Minibinder variants against a Caldicellulosiruptor ferric uptake regulator

The target was a Fur family ferric uptake regulator from Caldicellulosiruptor.

Target sequence: MNDINLLKEDLEKRGIKPSLIRIKVYEYLKKHRTHPTAEEVYLNLSKEIPTLSKTSVYNTLSLFVEKGLVQMLTIEENIARFDADTSVHGHFQCKVCCKIYDFLVEKESIQSYLDKNFDVEEIYVYYKGVCPYCKNKSLS

Starting binder: QMYLDLRETDDEVNVVVRIYDRDRDGDDRDDDGVALRLEYRIPGNQRAMRRVLREVEREIRRRLPRGHRYYVIIFAFGPDDGPYGAARIDVRNR

The two are predicted to dock like this:
Amino acid sequence: MNDINLLKEDLEKRGIKPSLIRIKVYEYLKKHRTHPTAEEVYLNLSKEIPTLSKTSVYNTLSLFVEKGLVQMLTIEENIARFDADTSVHGHFQCKVCCKIYDFLVEKESIQSYLDKNFDVEEIYVYYKGVCPYCKNKSLS
Amino acid sequence: QMYLDLRETDDEVNVVVRIYDRDRDGDDRDDDGVALRLEYRIPGNQRAMRRVLREVEREIRRRLPRGHRYYVIIFAFGPDDGPYGAARIDVRNR
């Protein structure tokens, strides 16, 4: 009950009218820190909402990105992933297991590389490589 | 100018395009705030996708205010399997 009210407040702060689908998509993204694709969101929510369409999920995610409630990760060339944590932070993708890890960055340090007269609207930090788990596996 | 790298398939893909006006956001309380909604059903190849993107650019020029910045979100998907492409593109209608 209280979690639903907090989700509604977050939507309303961004100018998004709450609806069942919008609340459920946002709840999924906040609960699951897996950086899901739109398809993964659809497949998981369709178990709860039999009438859910792929298009309604894509419309919801599109709206959330536009309103700044969710960020769209384009670290993969063909695949968009979604993250409800819109704070400035980094993403590392392992090229072996494809898992995406979050890491903290210091916004002021990153911005210091750029003249302060630039009006920065968005910051993305992407790394690709081999994660410690995959690296240790190949060394064993 | 616009680009989406499509994962190719022998099947048709559905393409959903949502265009938002970045220079009129804020007080817009339309249902989704979408300036233009476009949908396509195309062969699952890069040439067909490039044709869609050219049509989207043409629709922006024809139907949307000049001088505005737009935020274009595109999904390409099939009926039964995972996504074939997605893009977020910033465009100015000159």

All structures and changes in binding reported here were predicted, not measured.

Round 1. The short version for the binder replacements Gly26→Asp and Tyr71→Arg: better predicted binding. On strand 3, Tyr71 had rested against target Val65 and Glu66, whereas Arg71 formed salt bridges with target Glu66 and Glu122. Loop residue 26 went from no steady contact to grazing target Lys67. A positive side chain plausibly suited the two glutamates, though this round could not divide the credit. Both replacements were kept, and the variant became the incumbent.

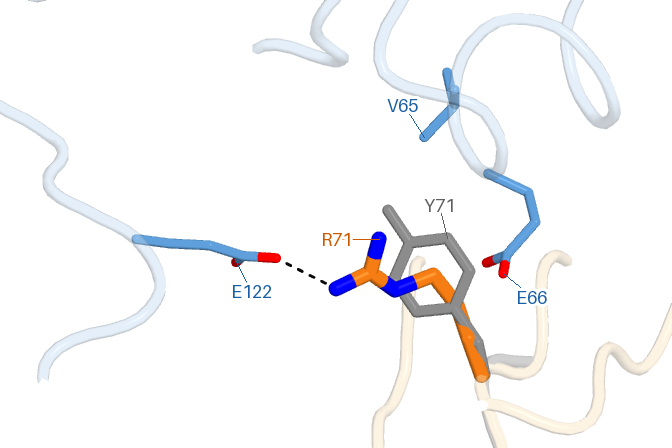
Tyr71→Arg, with the old side chain gray, the new one orange, and target Val65, Glu66 and Glu122 blue. Here and below, any dashes link polar atoms that lie close in one sampled model; the text counts only contacts that most of the models share.

Round 2. When Leu6→Lys was applied to the binder, predicted binding fell sharply. The loop leucine had only brushed target Asn78, and the lysine variant could not be placed confidently on the target. So faint a contact did not explain the loss. The incumbent stayed.

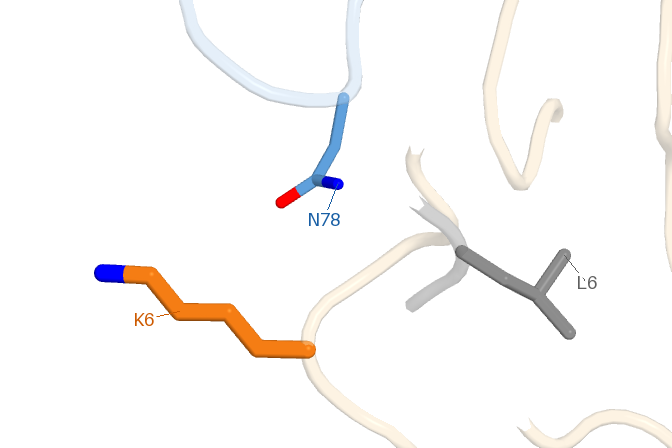
Leu6→Lys near target Asn78, with the variant laid onto the earlier design's pose.

Round 3. Assessed Arg7→Ser with Gly78→Gln. Predicted verdict: a large loss. Both sat in loops, with Arg7 lightly touching target Asn78 and Gly78 target Lys54. The variant had no reliable bound structure and was dropped. Glycine may have allowed a backbone shape that glutamine disfavors, but neither replacement was tested alone.

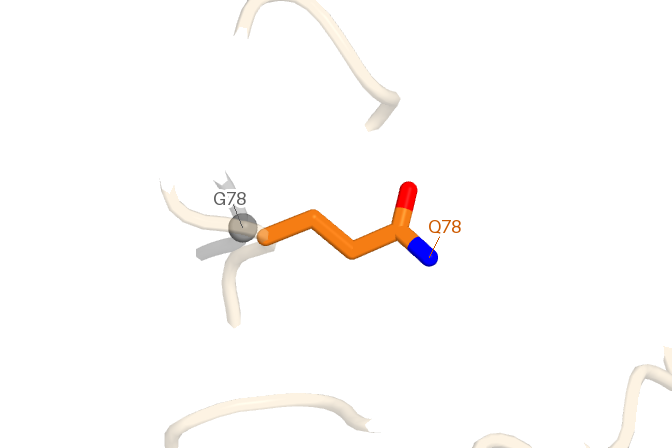
Gly78→Gln, with no target residue close enough to be drawn.

Round 4. Due to Arg7→His and Ala86→Thr, the modelled interaction was badly undermined. Arg7 had skimmed target Asn78, while Ala86, on strand 4, had sat against target Ala80. No trustworthy pose emerged, and neither change was kept. A branched threonine might have crowded the alanine's site, although the histidine could also have been responsible.

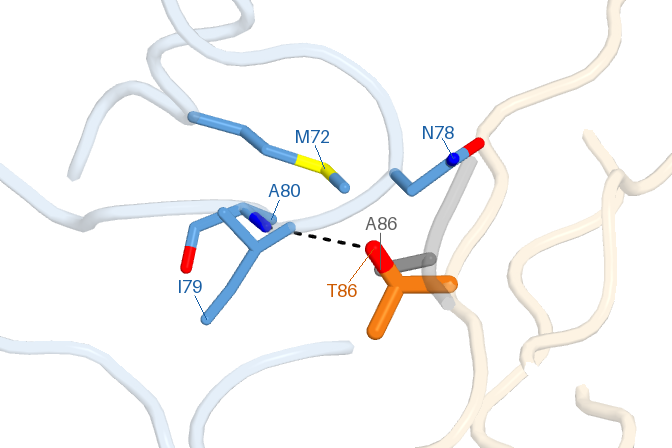
Ala86→Thr with target Met72, Asn78, Ile79 and Ala80.

Round 5. Here Phe75→Tyr and Asp80→Arg greatly lowered predicted binding. Phe75, on strand 3, had nestled against target Tyr58 and Phe82, and loop residue Asp80 had just reached target Lys54. The variant's placement was uncertain, and the incumbent stood. Burying a hydroxyl among aromatic rings could have been costly, as could bringing a positive charge toward the lysine.

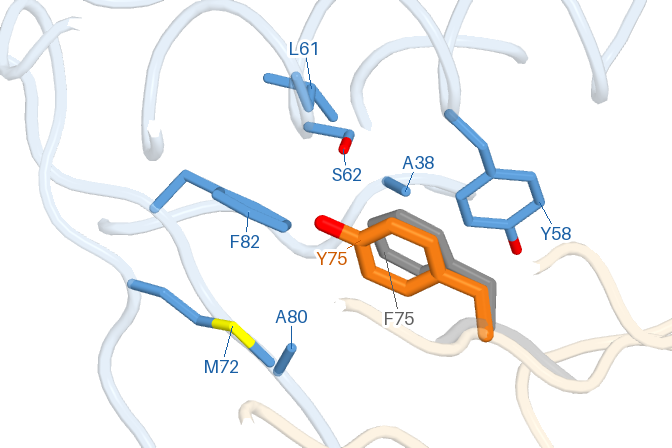
Phe75→Tyr with target Ala38, Tyr58, Leu61, Ser62, Met72, Ala80 and Phe82.

Round 6. The short version for Phe77→Trp: about the same predicted binding. On strand 3, phenylalanine had leaned on target Tyr58. Tryptophan kept that contact and added target Lys54, while binder Tyr20 lost its packing against target Ser62. The site appeared to accept a larger ring without net benefit, so Phe77 was retained.

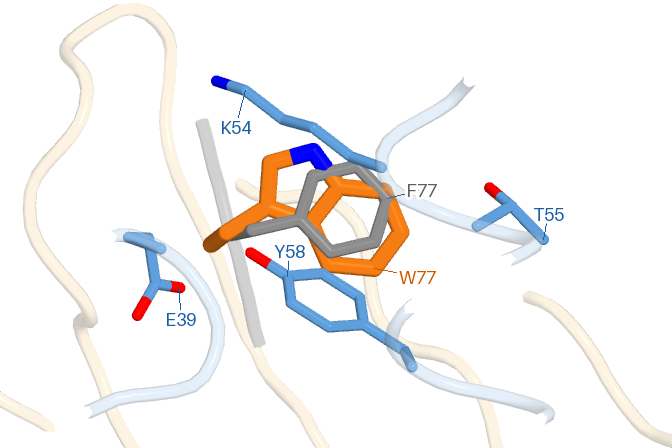
Phe77→Trp with target Glu39, Lys54, Thr55 and Tyr58.

Round 7. When Arg88→Ile was applied, predicted binding went up. This strand 4 position gave up a salt bridge to target Glu122 and a hydrogen bond to target Tyr124, and packed against target Met72 instead. Binder Phe75 gained contacts with target Ser62 and Met72, and binder Gly78 gained a backbone hydrogen bond to target Lys54. Binder Asp90 also no longer sat near the like charge of Glu122. Nonpolar packing around the methionine seemed to be worth more than the lost polar bonds. Ile88 joined the incumbent.

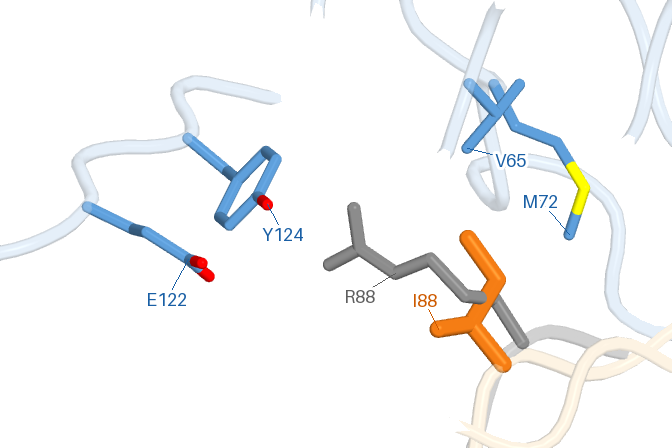
Arg88→Ile with target Val65, Met72, Glu122 and Tyr124.

Round 8. Assessed Asp32→Trp with Pro79→Tyr, both in loops. Predicted verdict: a heavy loss. Asp32 had formed a salt bridge with target Arg22 and lain against target Leu63, while Pro79 had scarcely met target Lys54. The variant gave no dependable complex and was set aside. Tryptophan could not supply the charge, and tyrosine lacked proline's rigidity, so either might have mattered.

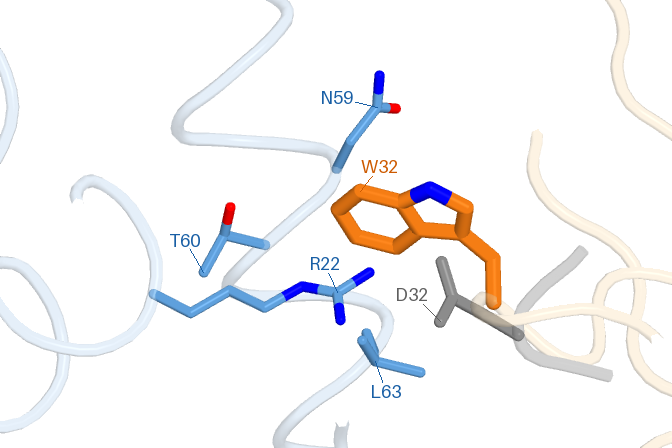
Asp32→Trp with target Arg22, Asn59, Thr60 and Leu63.

Round 9. Due to Ala86→Val, the predicted interaction was severely weakened. The strand 4 alanine had made light contact with target Met72, Asn78 and Ala80, and with valine no convincing pose was found. Together with the threonine variant of round 4, this suggested too little room for a branched side chain. Ala86 stayed.

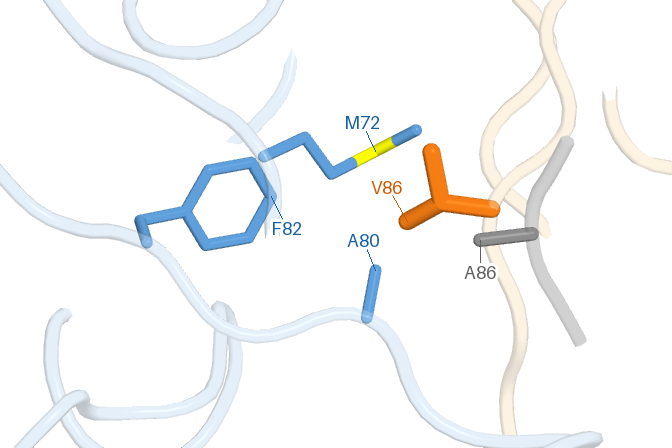
Ala86→Val with target Met72, Ala80 and Phe82.

Round 10. Here Arg7→Tyr and Arg71→His lowered computed binding steeply. In the incumbent, Arg7 lay against target Asn78 and Arg71 paired with target Glu122. The variant could not be positioned reliably and was discarded. Histidine, shorter and mostly neutral, would probably have lost the salt bridge, but its effect was not separated from the tyrosine's.

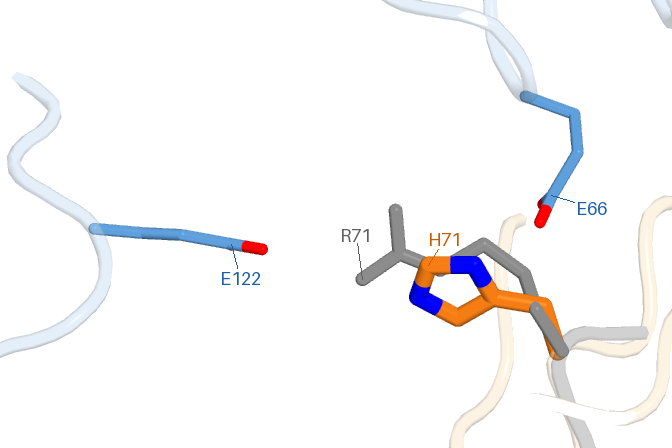
Arg71→His with target Glu66 and Glu122.

Round 11. The short version for Asp32→Glu: worse predicted binding. Glutamate preserved the salt bridge to target Arg22, and neighboring binder Asp31 gained one too, but the packing against target Leu63 disappeared. Charge alone therefore seemed insufficient in this loop, where the shorter aspartate may have fitted more closely. Asp32 was retained.

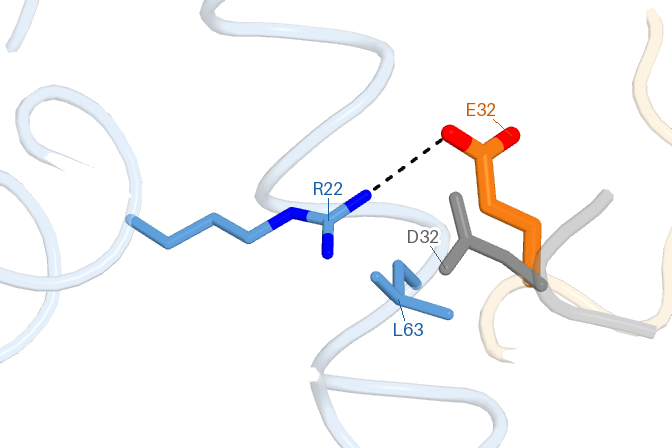
Asp32→Glu with target Arg22 and Leu63.

Round 12. When Tyr84→Arg was applied, expected binding dropped far below the incumbent's. The tyrosine, on strand 4, had only a glancing contact with target Asn78, and the arginine variant had no well-defined placement. The contacts offered no explanation, and the replacement was dropped.

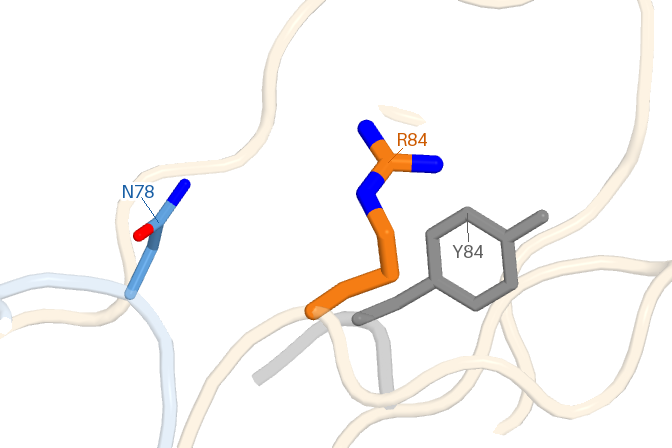
Tyr84→Arg with target Asn78.

Round 13. Assessed Asp81→Lys with Pro83→Met, both in a loop. Predicted verdict: a large loss. Residue 81 kept its backbone hydrogen bond to target Lys54 and added packing against target Glu39 and Lys54. Residue 83 shifted from target Ile79 to target Ala80, and binder Gly78 lost its backbone hydrogen bond to Lys54. Removing the proline or reversing a charge beside the target's lysine may have disturbed the loop despite the added contacts. Neither change was carried forward.

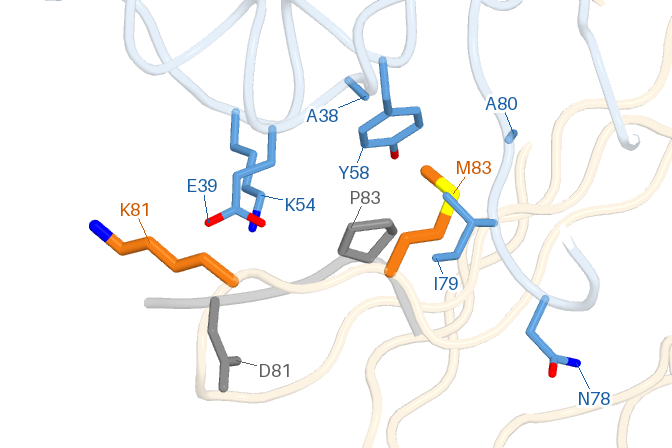
Pro83→Met and Asp81→Lys with target Ala38, Glu39, Lys54, Tyr58, Asn78, Ile79 and Ala80.

Round 14. Due to Ile73→Arg, the modelled interaction was greatly undermined. Ile73, on strand 3, had pressed against Ser62 and Val65 of a target helix. No credible bound arrangement remained, plausibly because a long, charged side chain did not suit a snug site beside valine. The incumbent held.

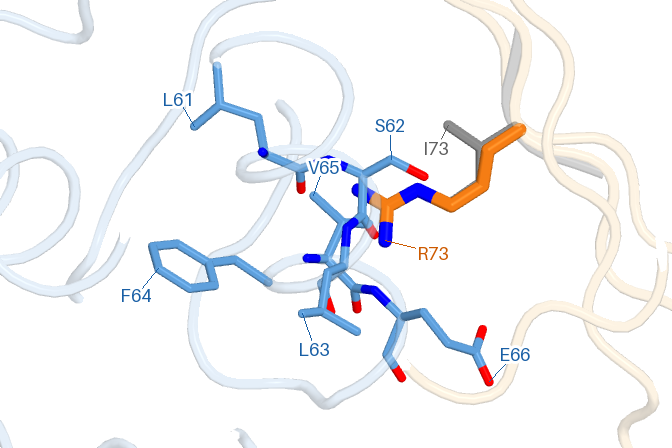
Ile73→Arg laid onto the earlier design's pose, with target Leu61, Ser62, Leu63, Phe64, Val65 and Glu66.

Round 15. Here Pro79→Tyr alone sharply lowered predicted binding. Proline had only grazed target Lys54, yet the variant lacked a reliable pose, which suggested a role in shaping the loop. This replacement was enough to produce a loss like that of round 8, leaving the effect of Asp32→Trp unknown. Pro79 stayed.

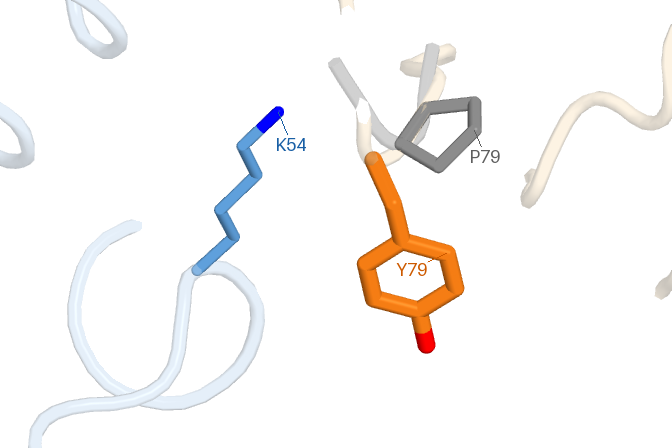
Pro79→Tyr with target Lys54.

Round 16. The short version for Tyr84→Phe: much worse predicted binding. Both rings made only marginal contact with target Asn78, so the interface did not account for the difference. With arginine also disfavored, the position may have needed both ring and hydroxyl, perhaps to support the binder's own structure. Tyr84 was kept.

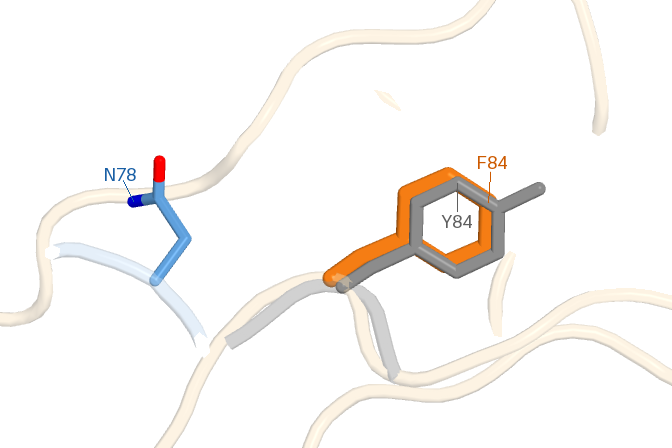
Tyr84→Phe with target Asn78.

Round 17. When Arg18→Asn was applied, predicted binding rose greatly. On strand 1, asparagine maintained the hydrogen bond to target Asn59 and added packing against target Ser62. Binder Tyr20, Arg37 and Ile73 also gained contacts with target Leu63, Asn59 and Glu66, respectively. The shorter, neutral side chain may have let the sheet settle closer to the target helix. This variant became the incumbent.

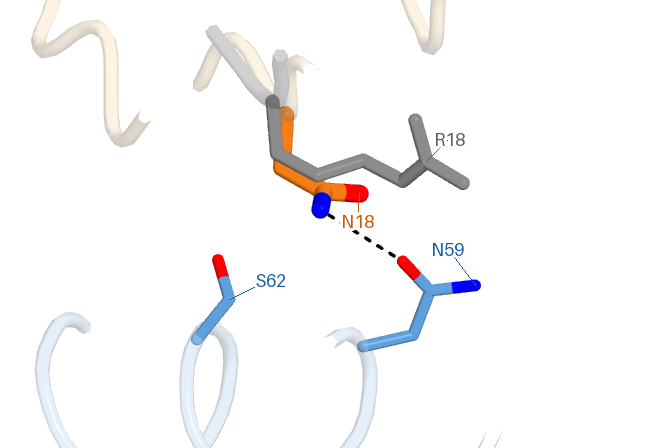
Arg18→Asn with target Asn59 and Ser62.

Round 18. Assessed Tyr20→Asn. Predicted verdict: a steep loss. From strand 1, tyrosine had hydrogen-bonded to target Ser62 and the backbone of target Leu63 while lying against Leu63 and Glu66. Asparagine kept only the Glu66 contact, and binder Ala86 lost its packing with target Met72. Asparagine was probably too short to reach the tyrosine's other partners, and a new backbone hydrogen bond from binder Pro79 to target Lys54 did not compensate. Tyr20 remained.

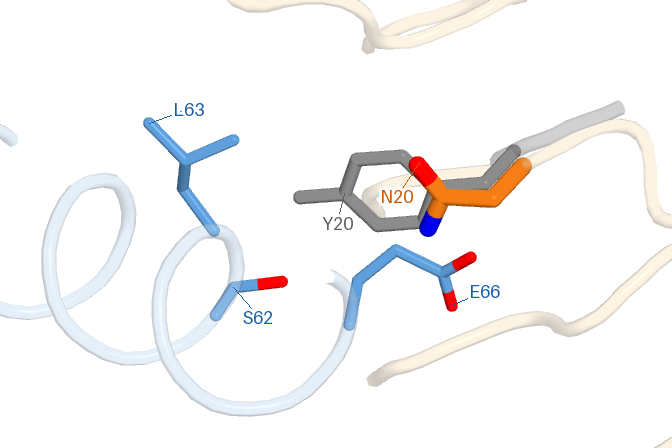
Tyr20→Asn with target Ser62, Leu63 and Glu66.

Round 19. Due to Arg71→Tyr, a return to the starting residue, the predicted interaction was strongly undermined. The salt bridge to target Glu122 gave way to packing against target Glu66, although binder Asn18 gained a hydrogen bond to target Ser62. This isolated position 71 and supported the inference that the acidic patch favored arginine's charge. Arg71 was retained.

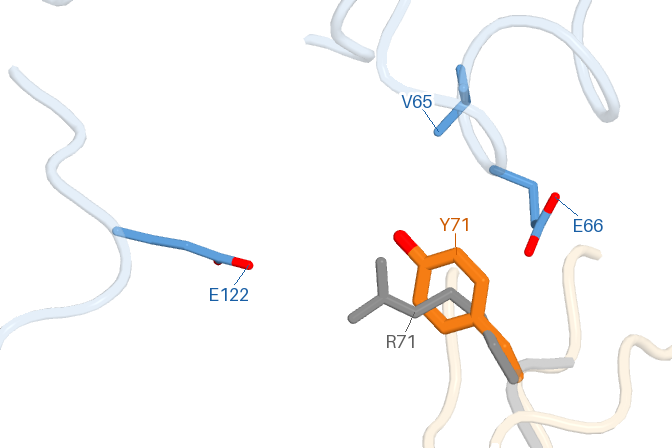
Arg71→Tyr with target Val65, Glu66 and Glu122.

The best design overall was the incumbent from round 17, carrying Arg18→Asn, Gly26→Asp, Tyr71→Arg and Arg88→Ile. It was predicted to bind far better than the start, and its interface was modelled with confidence.

Final binder: QMYLDLRETDDEVNVVVNIYDRDRDDDDRDDDGVALRLEYRIPGNQRAMRRVLREVEREIRRRLPRGHRYRVIIFAFGPDDGPYGAAIIDVRNR

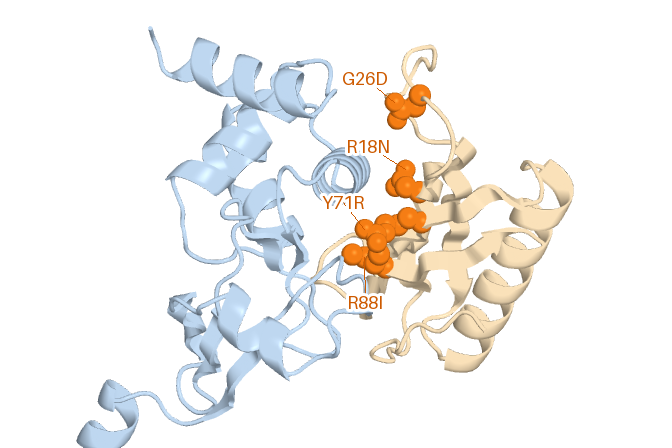
The whole final complex, with the target pale blue, the binder pale orange, and the side chains that differ from the start as orange spheres.

Against this target, the predictions favored a sheet with a nonpolar center. Binder Ile73, Phe75 and Phe77 covered the target's helical surface around Tyr58, Ser62 and Val65, while a small Ala86 and an aliphatic Ile88 met target Met72. Position 77 accepted either phenylalanine or tryptophan. Beside this center, the preference was for a short, neutral hydrogen-bonding residue at binder position 18, facing target Asn59, and a tyrosine at position 20, reaching target Ser62 and Leu63.

Around these contacts, the predictions favored complementary charges, with binder Arg71 opposite target Glu122 and aspartate rather than glutamate at position 32 opposite target Arg22. Binder Asp26 paired with target Lys67 in the final model, but its contribution was never isolated.

The binder changes to avoid, by these predictions, were arginine at 73, branching at 86, a short side chain at 20 and loss of the positive charge at 71. Leu6, Pro79 and Tyr84 were also best left alone despite their faint contacts, as was the binder loop from 78 to 83, whose backbone held target Lys54.